Nanobody changes against an alphaproteobacterial host attachment protein

Target, the host attachment protein from Alphaproteobacteria (possibly one domain of it): MLRDFADRITWVAVADGEKALILKNEDTDARPALRVLSATEIDNPPARAQGTSRPGRMNDGRAGGARKSSFDETDFHRLAETQFARELSARLNRAALCDAFDRLIIIAPPATLGELRLHYHTELKSRLTAEIDKDLTGSPVEDIERHVASALAAAG

Starting binder, a nanobody: QVQLVESGGGLVQAGGSLRLSCAASGFTVSSSGMHWYRQAPGKEREWVAAISSNGGSTHYADSVKGRFTISRDNAKNTVYLQMNSLKPEDTAVYYCNVLGLDGGPGLTDYWGQGTQVTVSS

Backbone model:
């Protein structure tokens, strides 16, 4: 029975491919008050930022090098986002396995959610209350709280 | 600074037992949840066991349930993994881990150097 405790611990993870906030609800489901537990961010600039200074691999383009360099830069950027999502899932899994929260809400764009889902442990999945496919990493906490209140109400 | 040091690994025949230790410094093991992981050659690191910060719950990977027991000794600031009925597929480097959430040293993963466990058939 999900609804017999007012003291359930609810965490909210808000992420995209480069940034994540982990927050804890300090108030009720209807009026959440989120406190930031963690803020992480990776430095994932476009790979071309260093391309003109690399000797022997500069984007000269003559023998298809420009096309290869452009492909390599795209691959590294996506790999970093994939690794970030994998690491975020791993941290949330470890927290679930240590009973740090009873319920989890994840708010992230579809690509980030897709990558996170590949790595959910069963203890995280059993506590996953909602996934919201939005990028709210730049949003005021009040906006995040509104989305959380709506998600908790729908879960019931 | 946070440090984790694993010990107790070695060579053991199938069916045997080992107890691994993870000595912690720079934080108190009762303030954070603790994990054991392992990594076999050519495989990704896999989760093995967890103990909650209050010690009230433990969890185990299906592959080790009923054979392995995680525990801790707060006076020694040490977490243990008792491994019984060992199988060749348990061969791996075993690592302990703390994630600094809520009362830990921040949200940084800390890992030990690992201890080798080799189970011969």
């Amino acid at each position: 029975m999900l609804r017999d405790f007012a003291d359930r611990i609810t965490w909210v993870a808000v992420a995209d491919g480069e940034k994540a906030l982990i927050l804890k609800n300090e108030d009720t489901d209807a009026r959440p008050a989120l406190r930031v537990l963690s803020a992480t961010e990776i430095d994932n600039p476009p790979a071309r930022a260093q391309g003109t200074s690399r000797p022997g691999r500069m984007n000269d383009g003559r023998a298809g090098g420009a096309r290869k360099s452009s492909f390599d830069e795209t691959d590294f950027h996506r790999l970093a986002e994939t690794q970030f999502a994998r690491e975020l899932s791993a941290r949330l899994n470890r927290a679930a396995l240590c009973d740090a929260f009873d319920r989890l809400i994840i708010i992230a764009p579809p690509a980030t959610l897709g990558e996170l889902r590949l790595h959910y442990h069963t203890e995280l999945k059993s506590r996953l209350t909602a996934e919201i496919d939005k990028d709210l990493t730049g949003s005021p906490v009040e906006d995040i709280e509104r989305h959380v209140a709506s998600a908790l109400a729908a879960a019931g | 600074q946070v440090q984790l040091v694993e010990s107790g690994g070695g060579l053991v025949q199938a069916g045997g037992s080992l107890r691994l230790s993870c000595a912690a410094s720079g934080f108190t093991v009762s303030s954070s949840g603790m994990h054991w992981y392992r990594q076999a050659p050519g495989k990704e690191r896999e989760w093995v066991a967890a103990i909650s910060s209050n010690g009230g719950s433990t969890h185990y990977a299906d592959s080790v349930k009923g054979r392995f027991t995680i525990s801790r000794d707060n006076a020694k600031n040490t977490v243990y993994l008792q491994m019984n009925s060992l199988k060749p597929e348990d061969t791996a480097v075993y690592y302990c881990n703390v994630l600094g959430l809520d009362g830990g040293p921040g949200l940084t993963d800390y890992w030990g150097q690992g201890t080798q466990v080799t189970v011969s058939s």

Residues are numbered sequentially along each chain, without an antibody numbering scheme. The site centres on a target helix bearing R91, R94, L97 and C98, with loop residue D99, helical E123 and strand residue S38 nearby. The binder's H35, Y37 and D109 meet target R94, while its W47, A50 and H59 lie against target L97.

All structures and effects on binding here are computational judgements of a modelled interface, not measurements. Each mutant is compared with the parent sequence, meaning the best design so far.

1. Q: What do H35R, H59V and L101V do together? A: The mutant ranks far worse, and the model cannot place it reliably. In the parent sequence, CDR1's H35 hydrogen-bonds to the backbone of target R94 and rests against target R94, L97 and C98. CDR2's H59 contacts target L97 and E123, and CDR3's L101 grazes target W11 and R91. Arginine at 35 may crowd and repel target R94, but this mutant cannot separate the three changes.

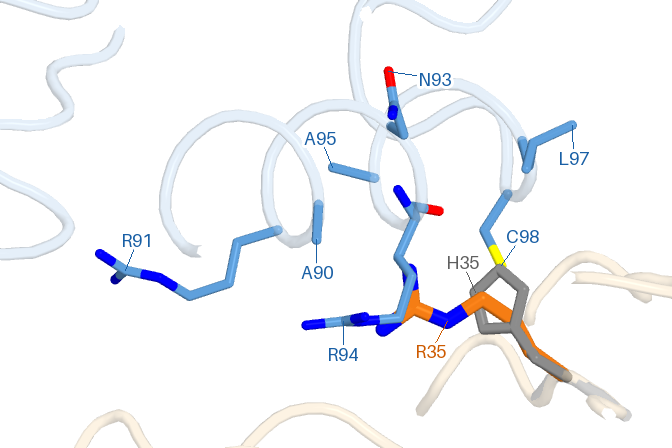
H35R overlaid on the parent's pose near target R94, L97 and C98, with the old side chain gray, the new one orange and target residues blue. Here and below, any dashes link polar atoms that lie close in one sampled model; only those that persist from model to model count as bonds in the text.

2. Q: How does the combination V29I, S52F and D102T fare? A: It ranks much lower, with no dependable binding pose. Of the three binder residues, only S52 in CDR2 has a steady contact, against target C98. A phenyl ring may not fit there, though V29I in CDR1 or D102T in CDR3 could also contribute.

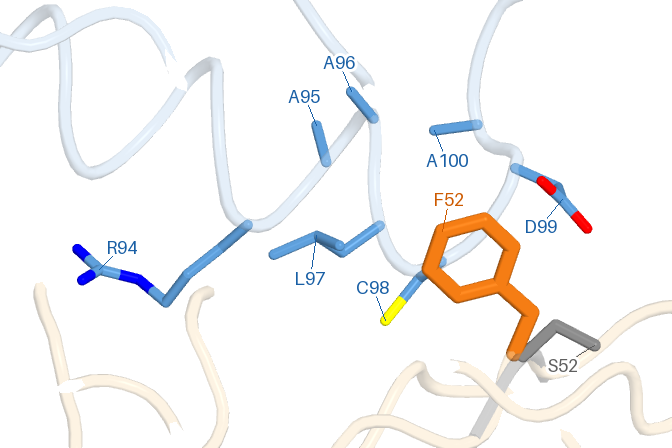
S52F overlaid on the parent's pose near target L97, C98 and D99.

3. Q: What comes of G106A in CDR3? A: The ranking is about the same, so the parent sequence stays. The glycine has no lasting target contact, and alanine's added methyl group only brushes target S38.

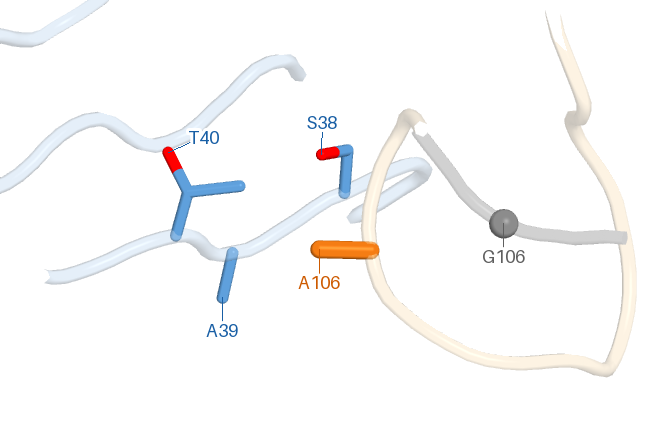
G106A near target S38, A39 and T40, with the old binder overlaid on the new pose.

4. Q: What is the effect of I51T in CDR2? A: The mutant ranks level with the parent sequence and is not kept. Isoleucine and the smaller, polar threonine both just graze target C98, suggesting that this side chain contributes little to the interface.

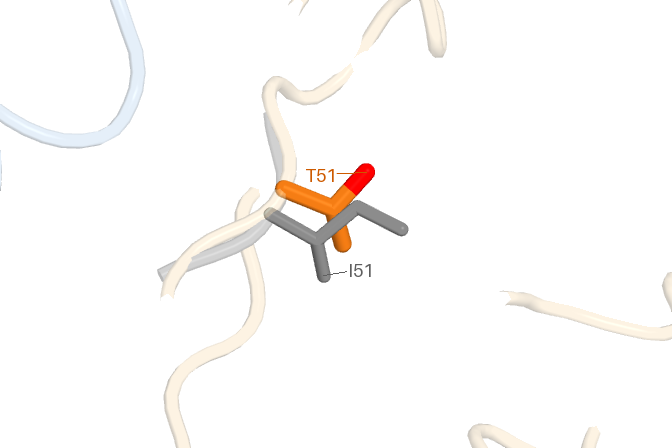
I51T, with no target residue close enough to be drawn.

5. Q: What happens with L107M in CDR3? A: Predicted binding is essentially unchanged, and leucine stays. Leucine rests against target S38, while the longer, flexible methionine also reaches target I22 and R91. There seems to be room here, although these added contacts bring no clear gain.

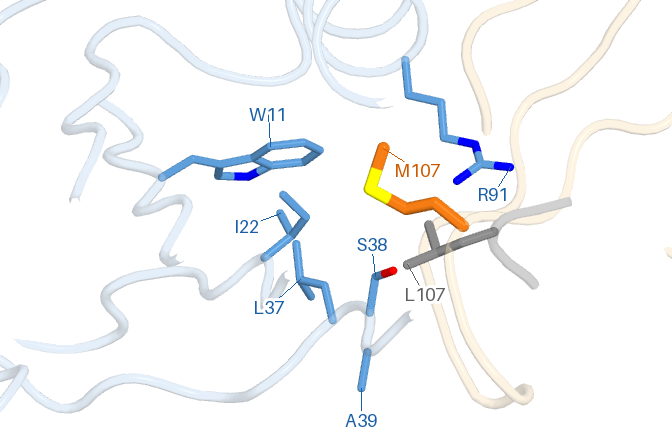
L107M among target W11, I22, S38 and R91.

6. Q: How does S57F in CDR2 compare? A: It is predicted to impair binding severely, and the pose becomes uncertain. The serine hydrogen-bonds to target D99. Phenylalanine cannot make that bond, and it probably puts a bulky, nonpolar ring beside the carboxylate.

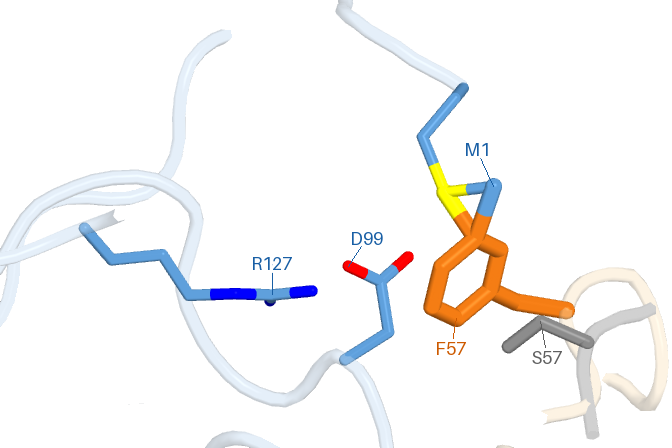
S57F near target M1, D99 and R127.

7. Q: What does N97R in CDR3 do? A: This mutant ranks far lower and has no trustworthy pose. The binder's asparagine lightly touches target R94. A long, positive side chain here plausibly repels that arginine or disturbs the binder residues around it.

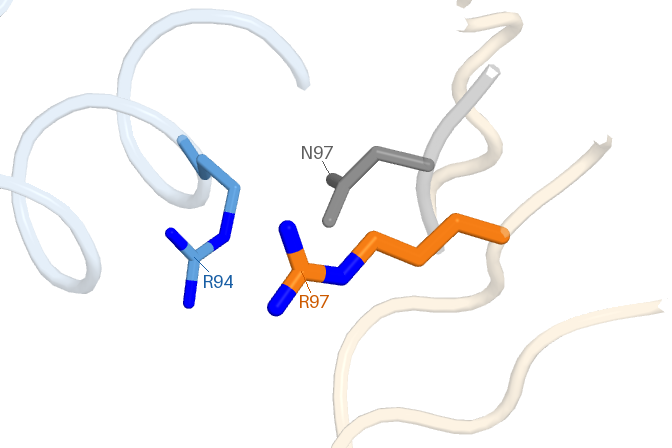
N97R beside target R94.

8. Q: What follows from L99V in CDR3? A: The mutant ranks worse. Leucine lies against target R91, whereas valine contacts target R94 instead. Arginine's hydrocarbon stem offers a surface for nonpolar packing, and the shorter valine apparently cannot reach that of target R91.

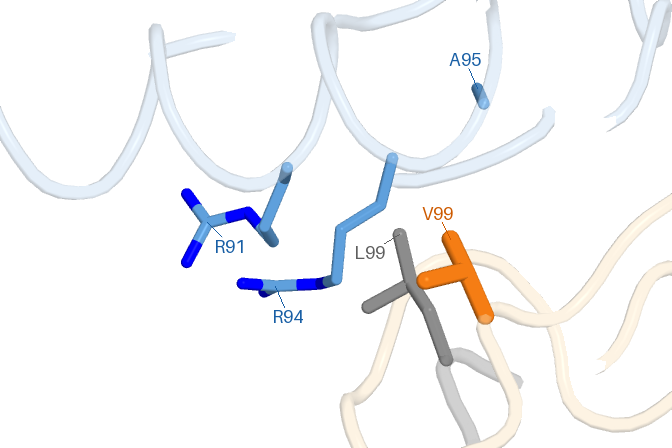
L99V near target R91, R94 and A95.

9. Q: How does S52Y in CDR2 fare? A: It ranks far worse, leaving the model unsure where the binder sits. The small serine fits against target C98, where tyrosine probably lacks room. This single change supports the suspicion that the ring in S52F also causes crowding.

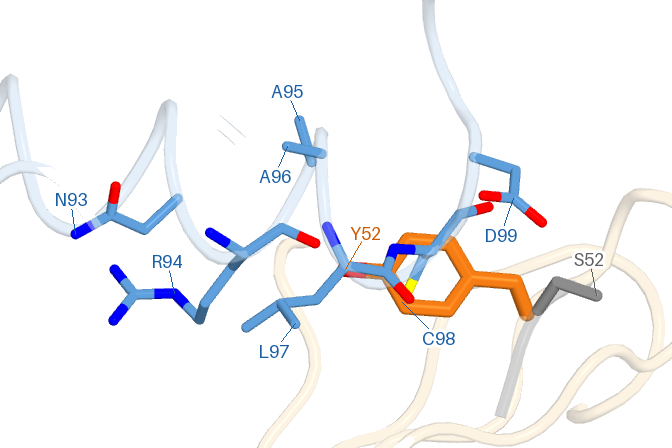
S52Y overlaid on the parent's pose near target L97, C98 and D99.

10. Q: What is the result of D102K in CDR3? A: Binding is predicted to suffer greatly, and no reliable pose emerges. The aspartate has no steady target contact, so contacts do not explain this. It may support the loop's shape, or its negative charge may suit a site rich in arginine.

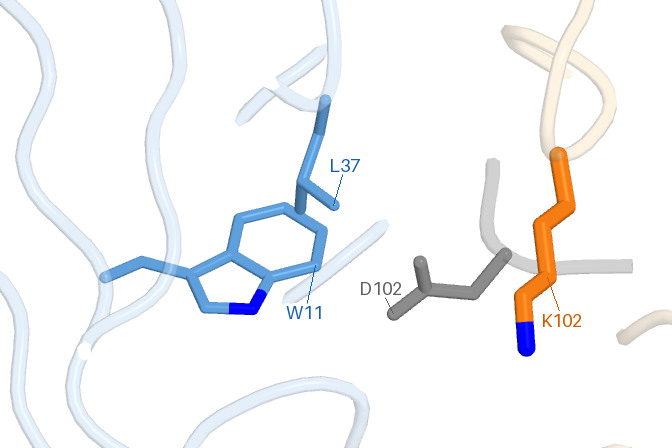
D102K overlaid on the parent's pose near target W11 and L37.

11. Q: What about D102W at the same position? A: The mutant ranks lower. Neither aspartate nor tryptophan holds a target contact. Elsewhere, binder L107 gains a backbone-to-backbone hydrogen bond with target L37, while binder L99 loses its packing against target R91. These shifts suggest that position 102 acts indirectly, through the arrangement of CDR3.

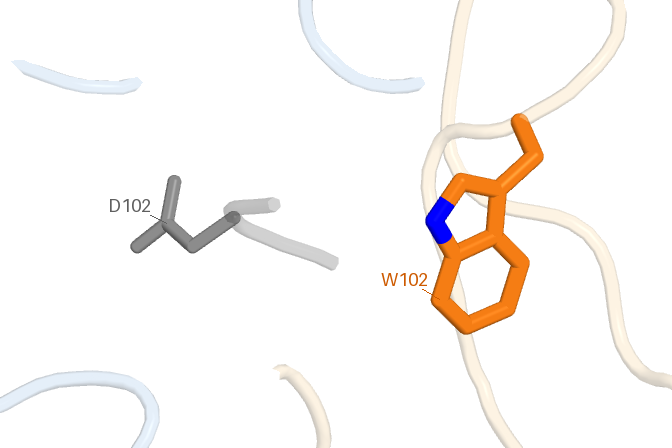
D102W, with the old binder overlaid on the new pose and no target residue close enough to be drawn.

12. Q: What does L101V in CDR3 do alone? A: It ranks better and becomes the parent sequence. Leucine skims target W11 and R91, while valine has no steady contact. Binder L107 now packs against target L37, so the smaller residue may let the loop settle against the target's strand. The result also points to H35R, H59V or both as the likely trouble in mutant 1.

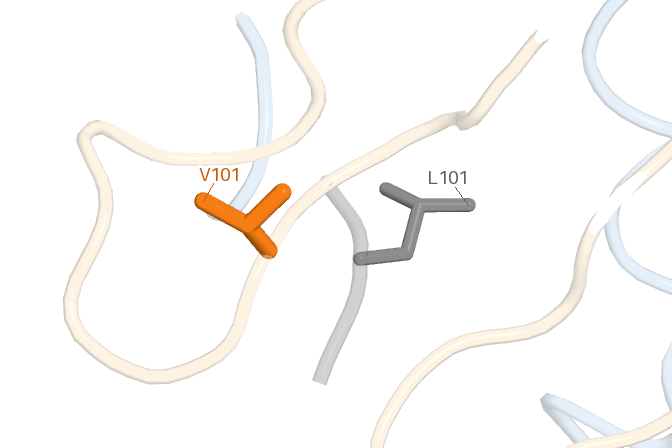
L101V, with the old binder overlaid on the new pose and no target residue close enough to be drawn.

13. Q: How does D109E in CDR3 compare? A: It is predicted to impair binding. In the current parent sequence, the aspartate forms salt bridges with both target R91 and R94. Glutamate keeps only the bridge to target R94. The charge is the same, so the extra methylene probably misplaces the carboxylate.

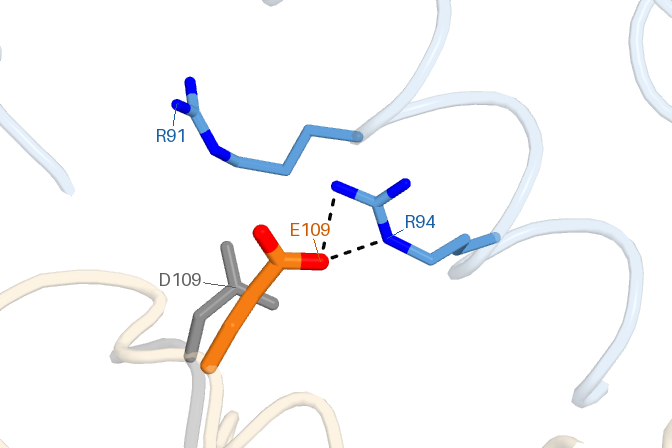
D109E beside target R91 and R94.

14. Q: What do S52N, G106A and L107F do together? A: The mutant ranks higher, and all three changes enter the parent sequence. Binder S52 rests against target C98 and D99, while asparagine keeps the former contact and hydrogen-bonds to the latter. At binder position 106, glycine's light touch on target L37 becomes firmer packing with alanine. Binder F107 retains leucine's contacts with target W11, I22 and S38 and adds packing on target L88, R91 and L92. It gives up leucine's packing on target L37 and backbone hydrogen bonds to target L37 and R91. Elsewhere, binder N97 gains a hydrogen bond to target R94, and binder A50 loses contact with target L97. An aromatic ring plausibly suits the largely nonpolar patch between strands and helix, but no single change can take the credit. G106A alone was neutral in an earlier parent sequence.

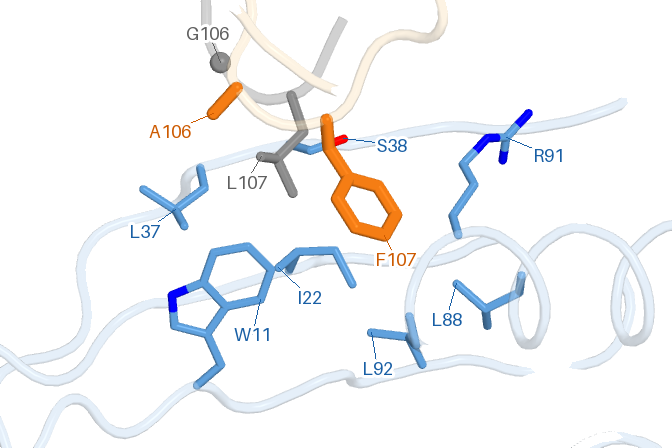
L107F and G106A among target W11, I22, L37, S38, L88, R91 and L92.

15. Q: What does D109E do in this parent sequence? A: It ranks worse here too, again keeping the salt bridge to target R94 and losing the one to target R91. Binder H35 gains packing on target L97, but binder S57, N97 and L99 lose their respective contacts with target D99, R94 and R91. The repeat suggests that side-chain length matters here as well as charge.

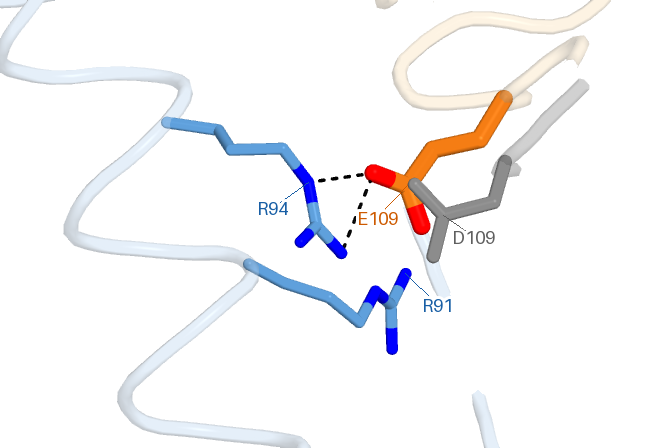
D109E near target R91 and R94.

16. Q: What is the effect of G56S in CDR2? A: It is predicted to improve binding and joins the parent sequence. Neither glycine nor serine makes steady contact with the target, although binder H35 gains packing on target L97. Serine may restrain a flexible loop, but the contacts offer no direct explanation.

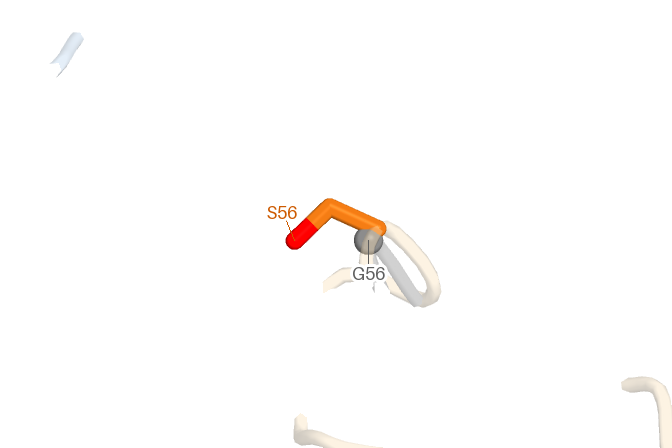
G56S, with no target residue close enough to be drawn.

17. Q: What happens with S57T in CDR2? A: The ranking hardly moves, so serine stays. Serine now only grazes target D99, while threonine hydrogen-bonds to it and packs against it. Set beside S57F, this suggests that either small hydroxyl side chain suits the position.

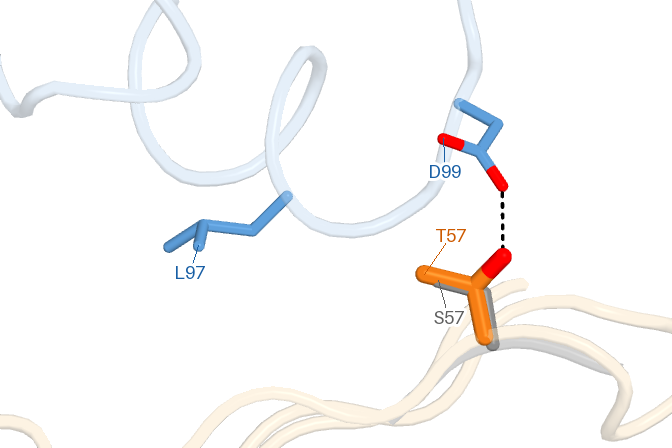
S57T near target L97 and D99.

18. Q: How does G33L in CDR1 fare? A: It ranks far lower, and the model finds no convincing pose. The glycine sits just within reach of target C98. Having no side chain probably lets it lie close to the helix, where leucine would collide.

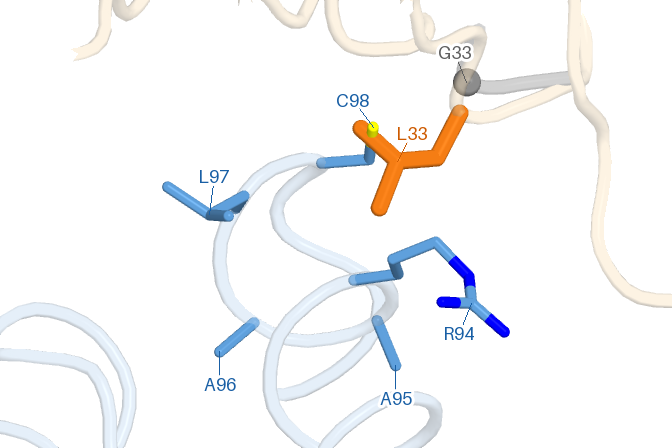
G33L overlaid on the parent's pose near target R94, A95, L97 and C98.

The best design overall is mutant 16, which carries S52N, G56S, L101V, G106A and L107F. It ranks far better than the starting nanobody, and its interface is predicted with confidence.

Final sequence: QVQLVESGGGLVQAGGSLRLSCAASGFTVSSSGMHWYRQAPGKEREWVAAINSNGSSTHYADSVKGRFTISRDNAKNTVYLQMNSLKPEDTAVYYCNVLGVDGGPAFTDYWGQGTQVTVSS

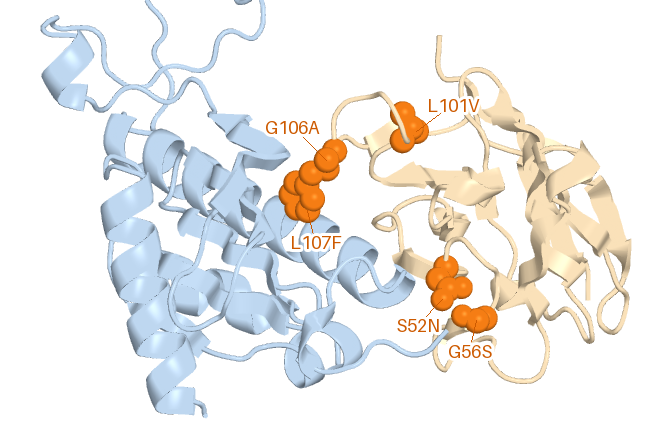
The whole final complex, with the target pale blue, the binder pale orange and side chains that differ from the start shown as orange spheres.

The predictions favor a binder that surrounds the target's helical arginines. Binder H35 and Y37 hydrogen-bond to target R94, at its backbone in the case of H35, and binder L99 lies along target R91, R94 and A95. Aspartate at 109 bridges both arginines, and framework E44 adds a salt bridge to target R86. Binder H35, W47, A50 and H59 cover target L97.

Beside target C98 and D99, the predictions favor glycine at binder position 33 and compact polar side chains in CDR2: asparagine or serine at 52, and serine or threonine at 57. Toward the target's strands, the best design sets A106 against target L37 and the large, nonpolar F107 against target W11, I22, L88 and L92, though their benefit appears only in combination with S52N. Binder V101, D102 and S56 are favored despite lacking steady contacts.

The predictions argue against bulky side chains at binder positions 33, 52 and 57, arginine at 97, lysine or tryptophan at 102, a shorter side chain at 99 and a longer acid at 109.